# Reading a nanobody's grip on a thioredoxin-family protein

The surface in question is a shallow patch built mostly from loops. An exposed tryptophan and the cysteine beside it form one part, a proline and an arginine at the start of a helix flank them, an acidic loop runs along one side, and a threonine-alanine-isoleucine stretch offers its backbone on another. The target is a thioredoxin family protein, and in this family the Trp-Cys motif belongs to the redox active site. The binder is a nanobody, a single antibody domain that reaches its target mainly through three loops, CDR1 to CDR3.

Every structure here, and every verdict on binding, is computed; nothing has been measured at the bench.

Target: MNVGIVFFGASWCRPCKAAWPLTQRMAEEFGVALDYVDVEYGDNRANDVTAIPTVRAYDEHGDMVAEIRGNVSQGQLDAFFGELS

Starting binder: QVQLVESGGGLVQAGGSLRLSCTASGRTSSIAAMAWFRQAPGKEREFLATVRWDSGSTYYMDSVKGRFTISRDKGKNTVYLQMDSLKPEDTAVYYCTAFAKGEPVIIYWGQGTQVTVSS

Folding the sequences together gives this model.
């Protein structure tokens, strides 16, 4: 499956600051593209995000195929990336 | 929890102006930023503008820059959207949002207020 990962956050978000480097490491390890989207700056992908941090995987058609909403821990990232393989 | 109530919508002629208000209640001390979105019939919801609660710094989408102004009154827990030079394509339900600090940060949505711009 060819997927891209989006991390939704904000510069002032303390849990986002903790989760971002963990997410970066996992994306690098799995060789998948990772985008950071600041929910304050008008990216349409953030329009239905209800908590941050949120991590989503989108397939090549732009459909969401996995999500971690709000609670982004190493364990959740392990499960999330494991689901993609 | 934070509750948001929008007001100020209505019917206006093209070229006219409206000011929307959104008042927050509940655990408002956690608000880090507030924003406005809209959803026109048959379209996806779109972001319009945001204001950082403590600094007052703003950001606007190009489609509304120069016509819409977001502002806030921290004492009233209220964000405003001043809409000038309104066009029929601005017809939509307008929603405010609040970004509440925490772990995680929660994004709260208002119920929306209808704005109709007649030609």
């Amino acid at each position: 499956m060819n997927v891209g990962i989006v991390f939704f956050g904000a510069s002032w978000c303390r849990p986002c600051k903790a989760a971002w480097p963990l997410t970066q490491r996992m994306a690098e390890e799995f060789g998948v593209a990772l985008d950071y989207v600041d929910v304050e700056y008008g990216d349409n992908r953030a329009n239905d995000v209800t908590a941050i941090p949120t991590v989503r995987a989108y397939d090549e058609h732009g459909d969401m195929v996995a999500e971690i909403r709000g609670n982004v821990s190493q364990g959740q990232l392990d499960a999330f990336f494991g689901e993609l393989s | 929890q934070v509750q948001l109530v929008e007001s100020g919508g209505g019917l206006v002629q093209a070229g006219g102006s409206l000011r929307l208000s959104c008042t927050a209640s509940g655990r408002t001390s956690s608000i880090a930023a507030m924003a406005w979105f809209r959803q026109a019939p048959g379209k996806e919801r779109e972001f319009l503008a945001t204001v950082r609660w403590d600094s007052g710094s703003t950001y606007y989408m190009d489609s509304v820059k120069g016509r819409f102004t977001i502002s806030r009154d921290k004492g009233k827990n209220t964000v405003y959207l001043q809409m000038d030079s309104l066009k029929p394509e601005d017809t939509a339900v307008y929603y405010c949002t609040a970004f509440a600090k925490g772990e995680p940060v929660i994004i709260y949505w208002g119920q929306g207020t209808q704005v109709t711009v007649s030609s």

Residues are numbered sequentially along each chain, not by an antibody scheme.

In the starting model, the binder's CDR3 does much of the work. Its Val105 lies against target Trp12, Cys13 and Ile52 and pairs backbone to backbone with Ile52. Its Ile107 does the same with target Thr50, while also touching Val49. From CDR2, binder Arg52 forms a salt bridge with target Glu40, Thr50 rests on that same glutamate, and Tyr59 covers target Tyr41. CDR1 adds Ala32 against Trp12. Framework residues Phe37, Arg45 and Phe47 fill in at the edge, near target Asn47 and the loop from Glu40 to Gly42.

Each candidate below carries one edit to the parent, the best design at that point. The starting binder is the first parent.

## 1. P104S

Shown here is this binder carrying P104S, which is predicted to match the parent in binding the target. Position 104 is in CDR3, where the parent's proline touches target Ala51 and Gly70. The smaller, polar serine keeps Gly70 but lets go of Ala51. Elsewhere the model also drops the salt bridge from binder Arg52 to target Glu40, along with contacts at Val39 and Pro15. On paper that looks like a loss, and the contacts don't explain why the prediction stays level. The parent is unchanged.

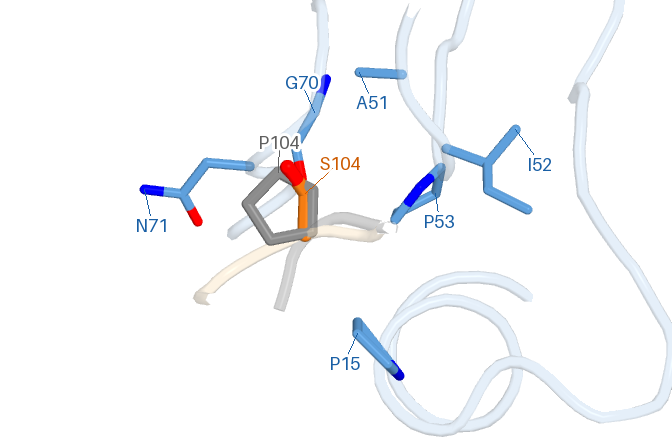
P104S in close-up, with the old side chain in gray, the new one in orange and target residues Pro15, Ala51, Ile52, Pro53, Gly70 and Asn71 in blue. Throughout, dashed lines are the polar contacts of just the one model drawn; the discussion ignores those that don't recur across predictions.

## 2. G102D

Swapping in G102D will, the model predicts, leave the binder a weaker binder of the target. Gly102 sits in CDR3 and only grazes target Pro15. Aspartate adds a charged side chain that finds no lasting partner on the target, and even the light touch on Pro15 goes. A likely reason is that glycine, having no side chain, gives the loop a freedom that aspartate takes away without offering a contact in return. The parent keeps its glycine.

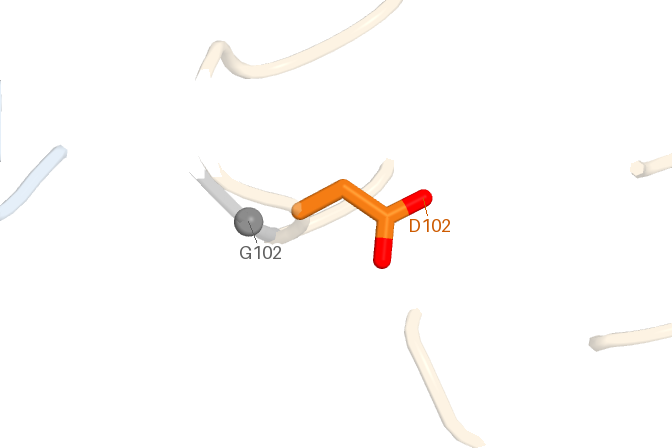
G102D in close-up, with no target residue near enough to be drawn.

## 3. E103V

Were the binder to take on E103V, the predicted result would be a loss of binding. Glu103, next along CDR3, lies against target Pro15. Valine still reaches that proline, so the listed contact survives while the prediction worsens. What changes is the character of the side chain: a charged, water-friendly group becomes a short greasy one. The inference is that this spot favors polarity, though the contacts alone don't prove it. Glutamate stays in the parent.

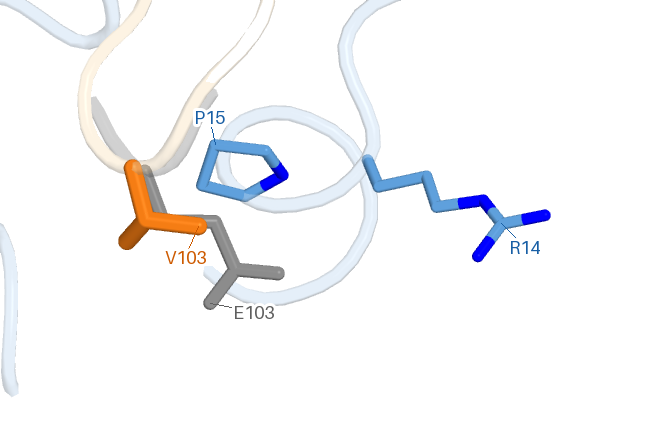
E103V in close-up beside target residues Arg14 and Pro15.

## 4. V105Q

Flagging V105Q: probably much looser than the parent, according to the model. Val105 is at the heart of CDR3's contact, touching target Trp12, Cys13 and Ile52 and sharing a backbone-to-backbone hydrogen bond with Ile52. With glutamine there, the model can't settle on a trustworthy placement, so the new contacts can't be read reliably. A reasonable inference is that a polar side chain is a poor replacement for a greasy one against tryptophan and isoleucine. Valine stays.

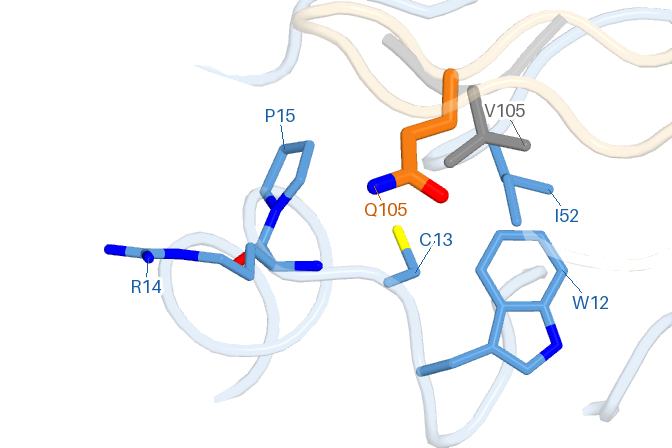
V105Q in close-up with target residues Trp12, Cys13, Arg14, Pro15 and Ile52.

## 5. Y59V

Relative to the parent, Y59V probably binds the same, by prediction. Tyr59 is in CDR2 and lies against target Tyr41. Valine is much smaller and has no ring, yet it still rests on Tyr41. Around it, the model trades one polar contact for another: binder Glu44 gains a hydrogen bond to target Asn44, while the salt bridge between binder Arg52 and target Glu40 disappears. It seems that an uncharged side chain able to touch Tyr41 is enough here, ring or no ring. The parent is still the starting binder.

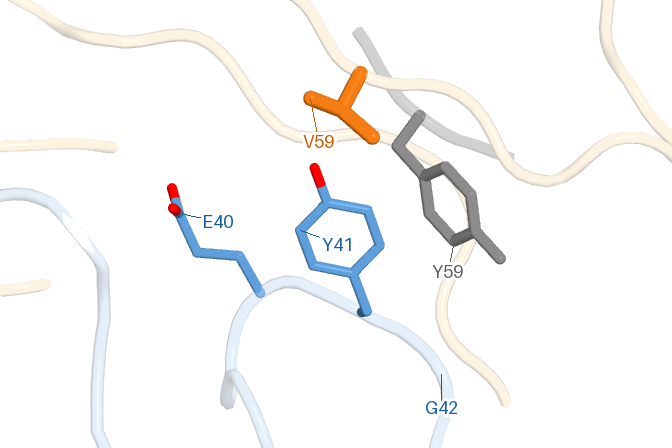
Y59V in close-up with target residues Glu40, Tyr41 and Gly42.

## 6. K101R

By the model's reckoning, the K101R variant is a stronger binder than the parent. Lys101, in CDR3, has no steady contact with the target. Arginine carries the same positive charge on a longer side chain with a flat, broad end, and it just reaches target Trp12. That extra reach toward an aromatic surface may help, but so light a touch is thin evidence for a clear gain. K101R is carried forward, and the new parent has Arg101.

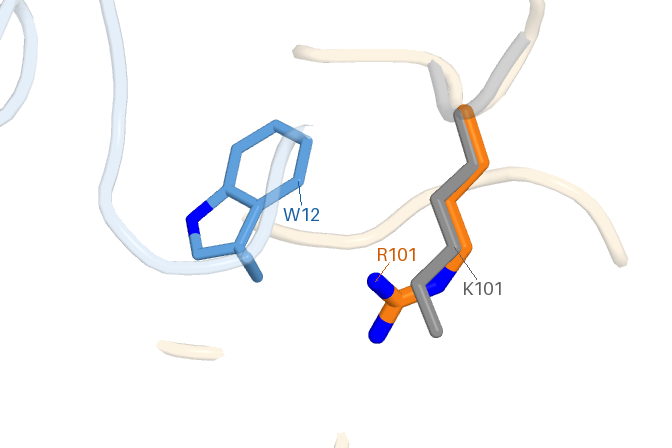
K101R in close-up beside target residue Trp12.

## 7. E103D

Shown here is this binder carrying E103D, which is predicted to match the parent in binding the target. The edit returns to the CDR3 position where glutamate lies against target Pro15. Aspartate has the same negative charge on a side chain one carbon shorter, and it still meets the proline. Keeping the charge and the contact plausibly keeps the binding. With no predicted gain, the parent retains Glu103.

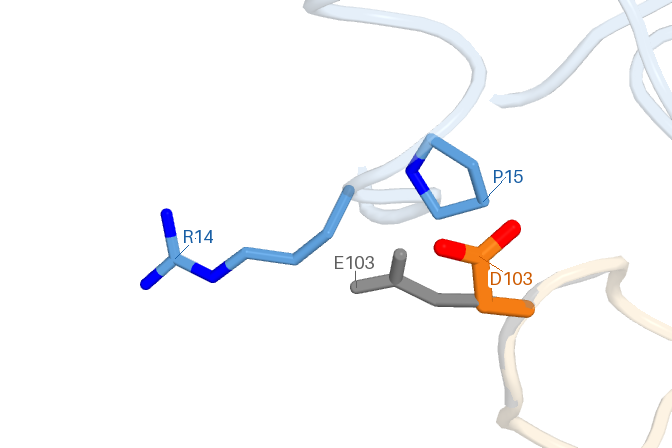
E103D in close-up with target residues Arg14 and Pro15.

## 8. E103Y

Swapping in E103Y will, by prediction, leave the binder a far weaker binder of the target. The position is the same, and tyrosine too lies against target Pro15, where an aromatic ring might be expected to do well. The contact is kept, then, but the prediction falls sharply. Tyrosine is much bulkier than glutamate, and the likeliest reading is that this part of the interface has no comfortable room for it. Glu103 remains.

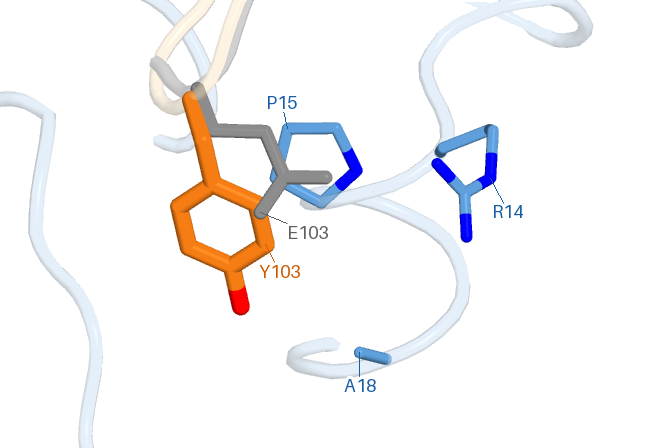
E103Y in close-up with target residues Arg14, Pro15 and Ala18.

## 9. I107Y

Were the binder to take on I107Y, the predicted result would be a large loss of binding. Ile107, toward the end of CDR3, touches target Val49 and Thr50 and pairs with Thr50 backbone to backbone. Once tyrosine replaces it, the model no longer gives a dependable placement of the binder, so there are no firm new contacts to compare. The large ring probably doesn't fit where the more compact isoleucine did. The parent keeps Ile107.

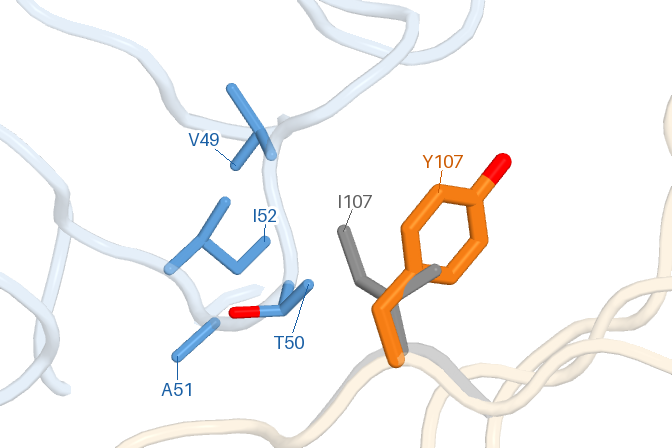
I107Y in close-up with target residues Val49, Thr50, Ala51 and Ile52.

## 10. T50R

Flagging T50R: probably much tighter than the parent, in the model's view. The binder's Thr50 is in CDR2, resting on target Glu40 without answering its charge. Arginine stays against that glutamate, forms a salt bridge with it, and adds a hydrogen bond to target Tyr41. The neighboring binder Arg52 gives up its contact with target Trp12, a cost that the prediction more than absorbs. Opposite charges meeting at Glu40 are the natural explanation. T50R is carried forward alongside K101R.

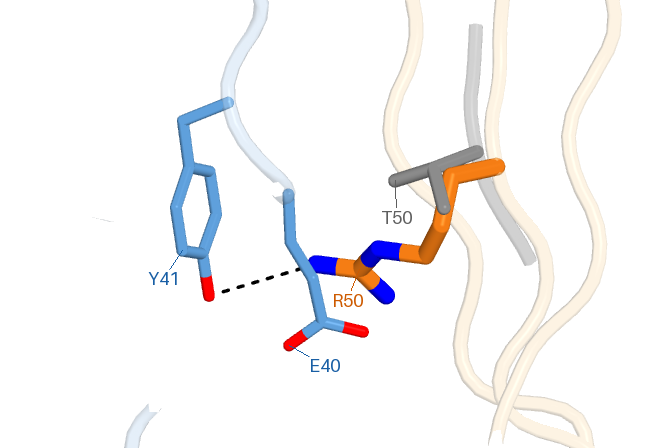
T50R in close-up with target residues Glu40 and Tyr41.

## 11. A33L

Relative to the parent, A33L probably binds better, again by prediction. Ala33 belongs to CDR1 and only skims target Glu40. Leucine is larger and greasy, and it settles against both Glu40 and Trp12. Binder Arg52 also picks up a hydrogen bond to target Tyr41. The added greasy surface against the tryptophan probably accounts for at least part of the gain. A33L is carried forward, so the parent now holds Arg101, Arg50 and Leu33.

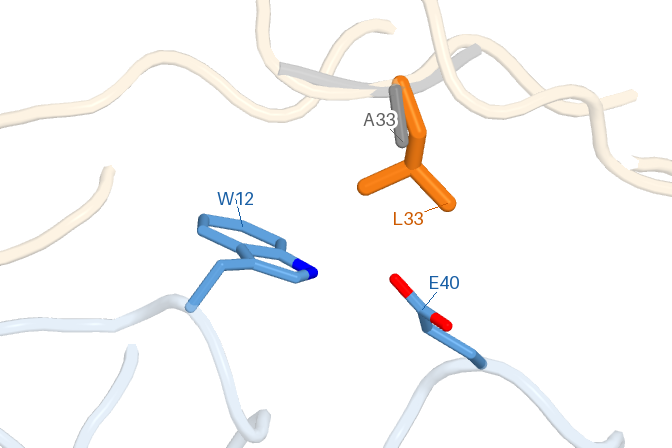
A33L in close-up with target residues Trp12 and Glu40.

## 12. Y59E

By the model's reckoning, the Y59E variant is a far weaker binder than the parent. Tyr59 of CDR2 covers target Tyr41. Glutamate does form a hydrogen bond to Tyr41, but it also brings a negative charge close to the target's own negative Glu40. Contacts shift elsewhere too: binder Leu33 loses Glu40, and both Phe37 and the backbone of Arg45 lose target Asn47. Repulsion between like charges is the probable cause. Tyr59 stays in the parent.

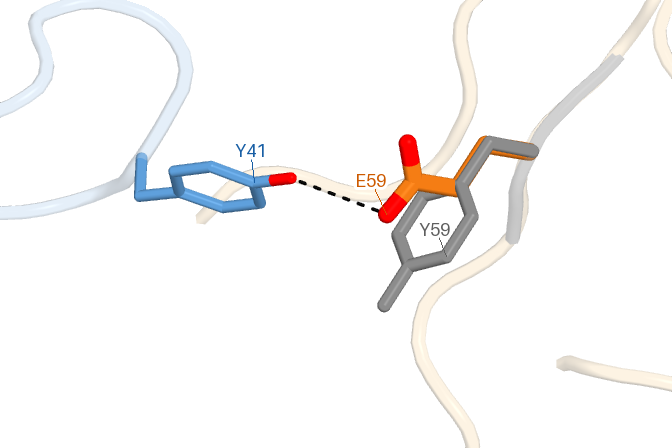
Y59E in close-up beside target residue Tyr41, with the old binder laid onto the new pose.

## 13. I107V

Shown here is this binder carrying I107V, which is predicted to match the parent in binding the target. Valine is slightly smaller than isoleucine but just as greasy. It keeps the backbone-to-backbone hydrogen bond with target Thr50 and still touches that residue, giving up only Val49. Farther off, binder Arg101 loses its contact with target Trp12. A compact, greasy side chain seems to be what matters here, more than its exact shape. The parent keeps isoleucine.

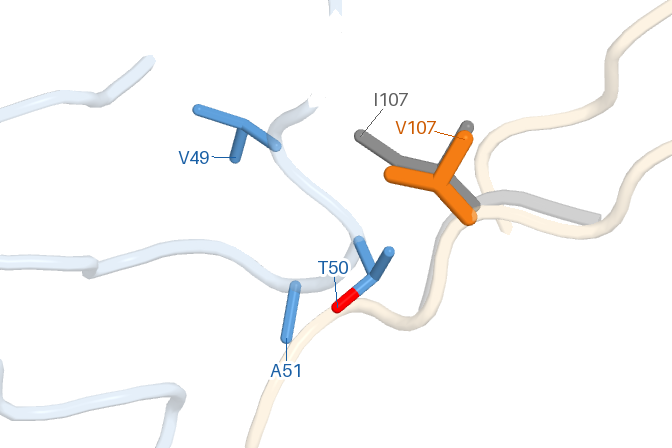
I107V in close-up with target residues Val49, Thr50 and Ala51.

## 14. G102Q

Swapping in G102Q will, the model predicts, leave the binder a weaker binder of the target. This is the CDR3 glycine that grazes target Pro15. Glutamine is uncharged and much longer, yet it makes no more than the same faint touch. As a longer side chain brings no new contact, the likely cost is again the loss of glycine's small size and flexibility. Gly102 stays.

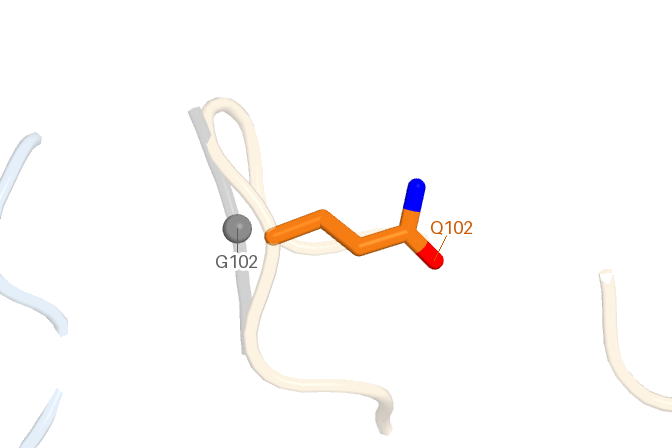
G102Q in close-up, with no target residue near enough to be drawn.

## 15. R50L

Were the binder to take on R50L, the predicted result would be a large loss of binding. Arg50, in CDR2, makes a salt bridge with target Glu40 and a hydrogen bond to target Tyr41. Leucine still lies against Glu40, but it has no charge and cannot hydrogen-bond through its side chain, so both polar contacts vanish. Bulk alone evidently doesn't replace them in the model. The parent keeps Arg50.

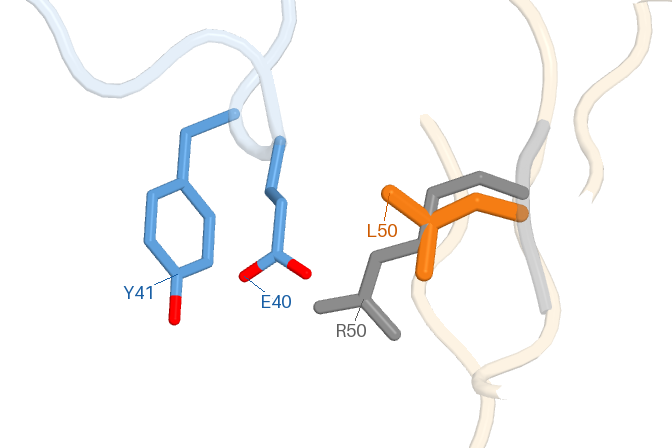
R50L in close-up with target residues Glu40 and Tyr41.

## 16. E103N

Flagging E103N: probably indistinguishable from the parent, by prediction. In the current parent, Glu103 of CDR3 makes a salt bridge with target Arg14 as well as lying against Pro15. Asparagine is similar in shape to aspartate but uncharged, so the salt bridge goes while the proline contact stays. That the prediction holds level suggests the salt bridge contributes little, and that a modest polar side chain is enough. The parent is unchanged.

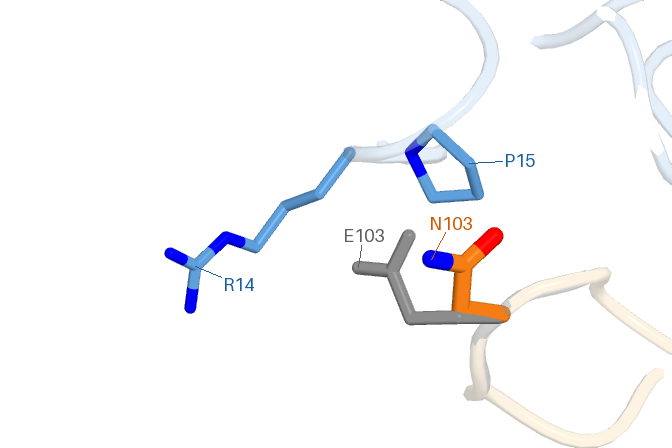
E103N in close-up with target residues Arg14 and Pro15.

## The design that stands at the end

The best design is the starting binder plus A33L/T50R/K101R, and it is predicted to bind far better than the start.

Final binder: QVQLVESGGGLVQAGGSLRLSCTASGRTSSIALMAWFRQAPGKEREFLARVRWDSGSTYYMDSVKGRFTISRDKGKNTVYLQMDSLKPEDTAVYYCTAFARGEPVIIYWGQGTQVTVSS

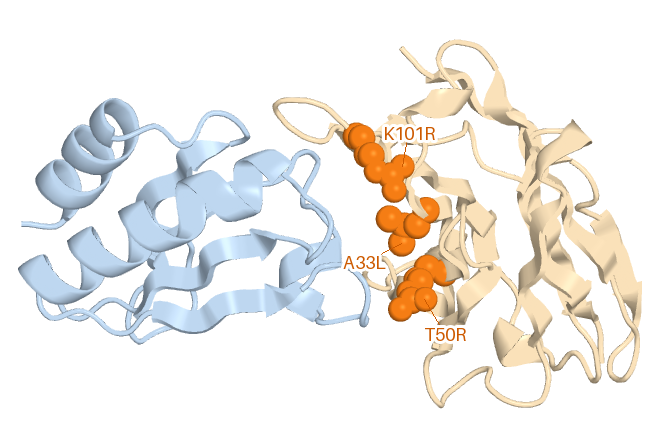
The whole final complex, with the target in pale blue, the binder in pale orange and the side chains that differ from the start as orange spheres.

## What this target wants from a binder

The predictions favor a binder that answers the target's Glu40 with positive charge. Arginine at binder position 50 does this, and both threonine and leucine there are predicted to be much weaker. Near that acidic loop, position 59 accepts tyrosine or valine, but a negative charge is best avoided.

Target Trp12 favors greasy cover. Leucine at position 33 supplies some, and valine at 105 appears hard to replace with a polar residue. Arginine at 101 is favored over lysine, for reasons the contacts only partly show.

Along the backbone of the target's Thr50 to Ile52 stretch, position 107 wants a compact, greasy side chain: isoleucine and valine do equally well, while tyrosine is too much. Position 102 is best left as glycine, since both side chains tried there are predicted to cost binding. Position 103, beside Pro15, favors a modest polar residue, charged or not, over valine or bulky tyrosine. Position 104 looks more forgiving, with proline and serine predicted to be level.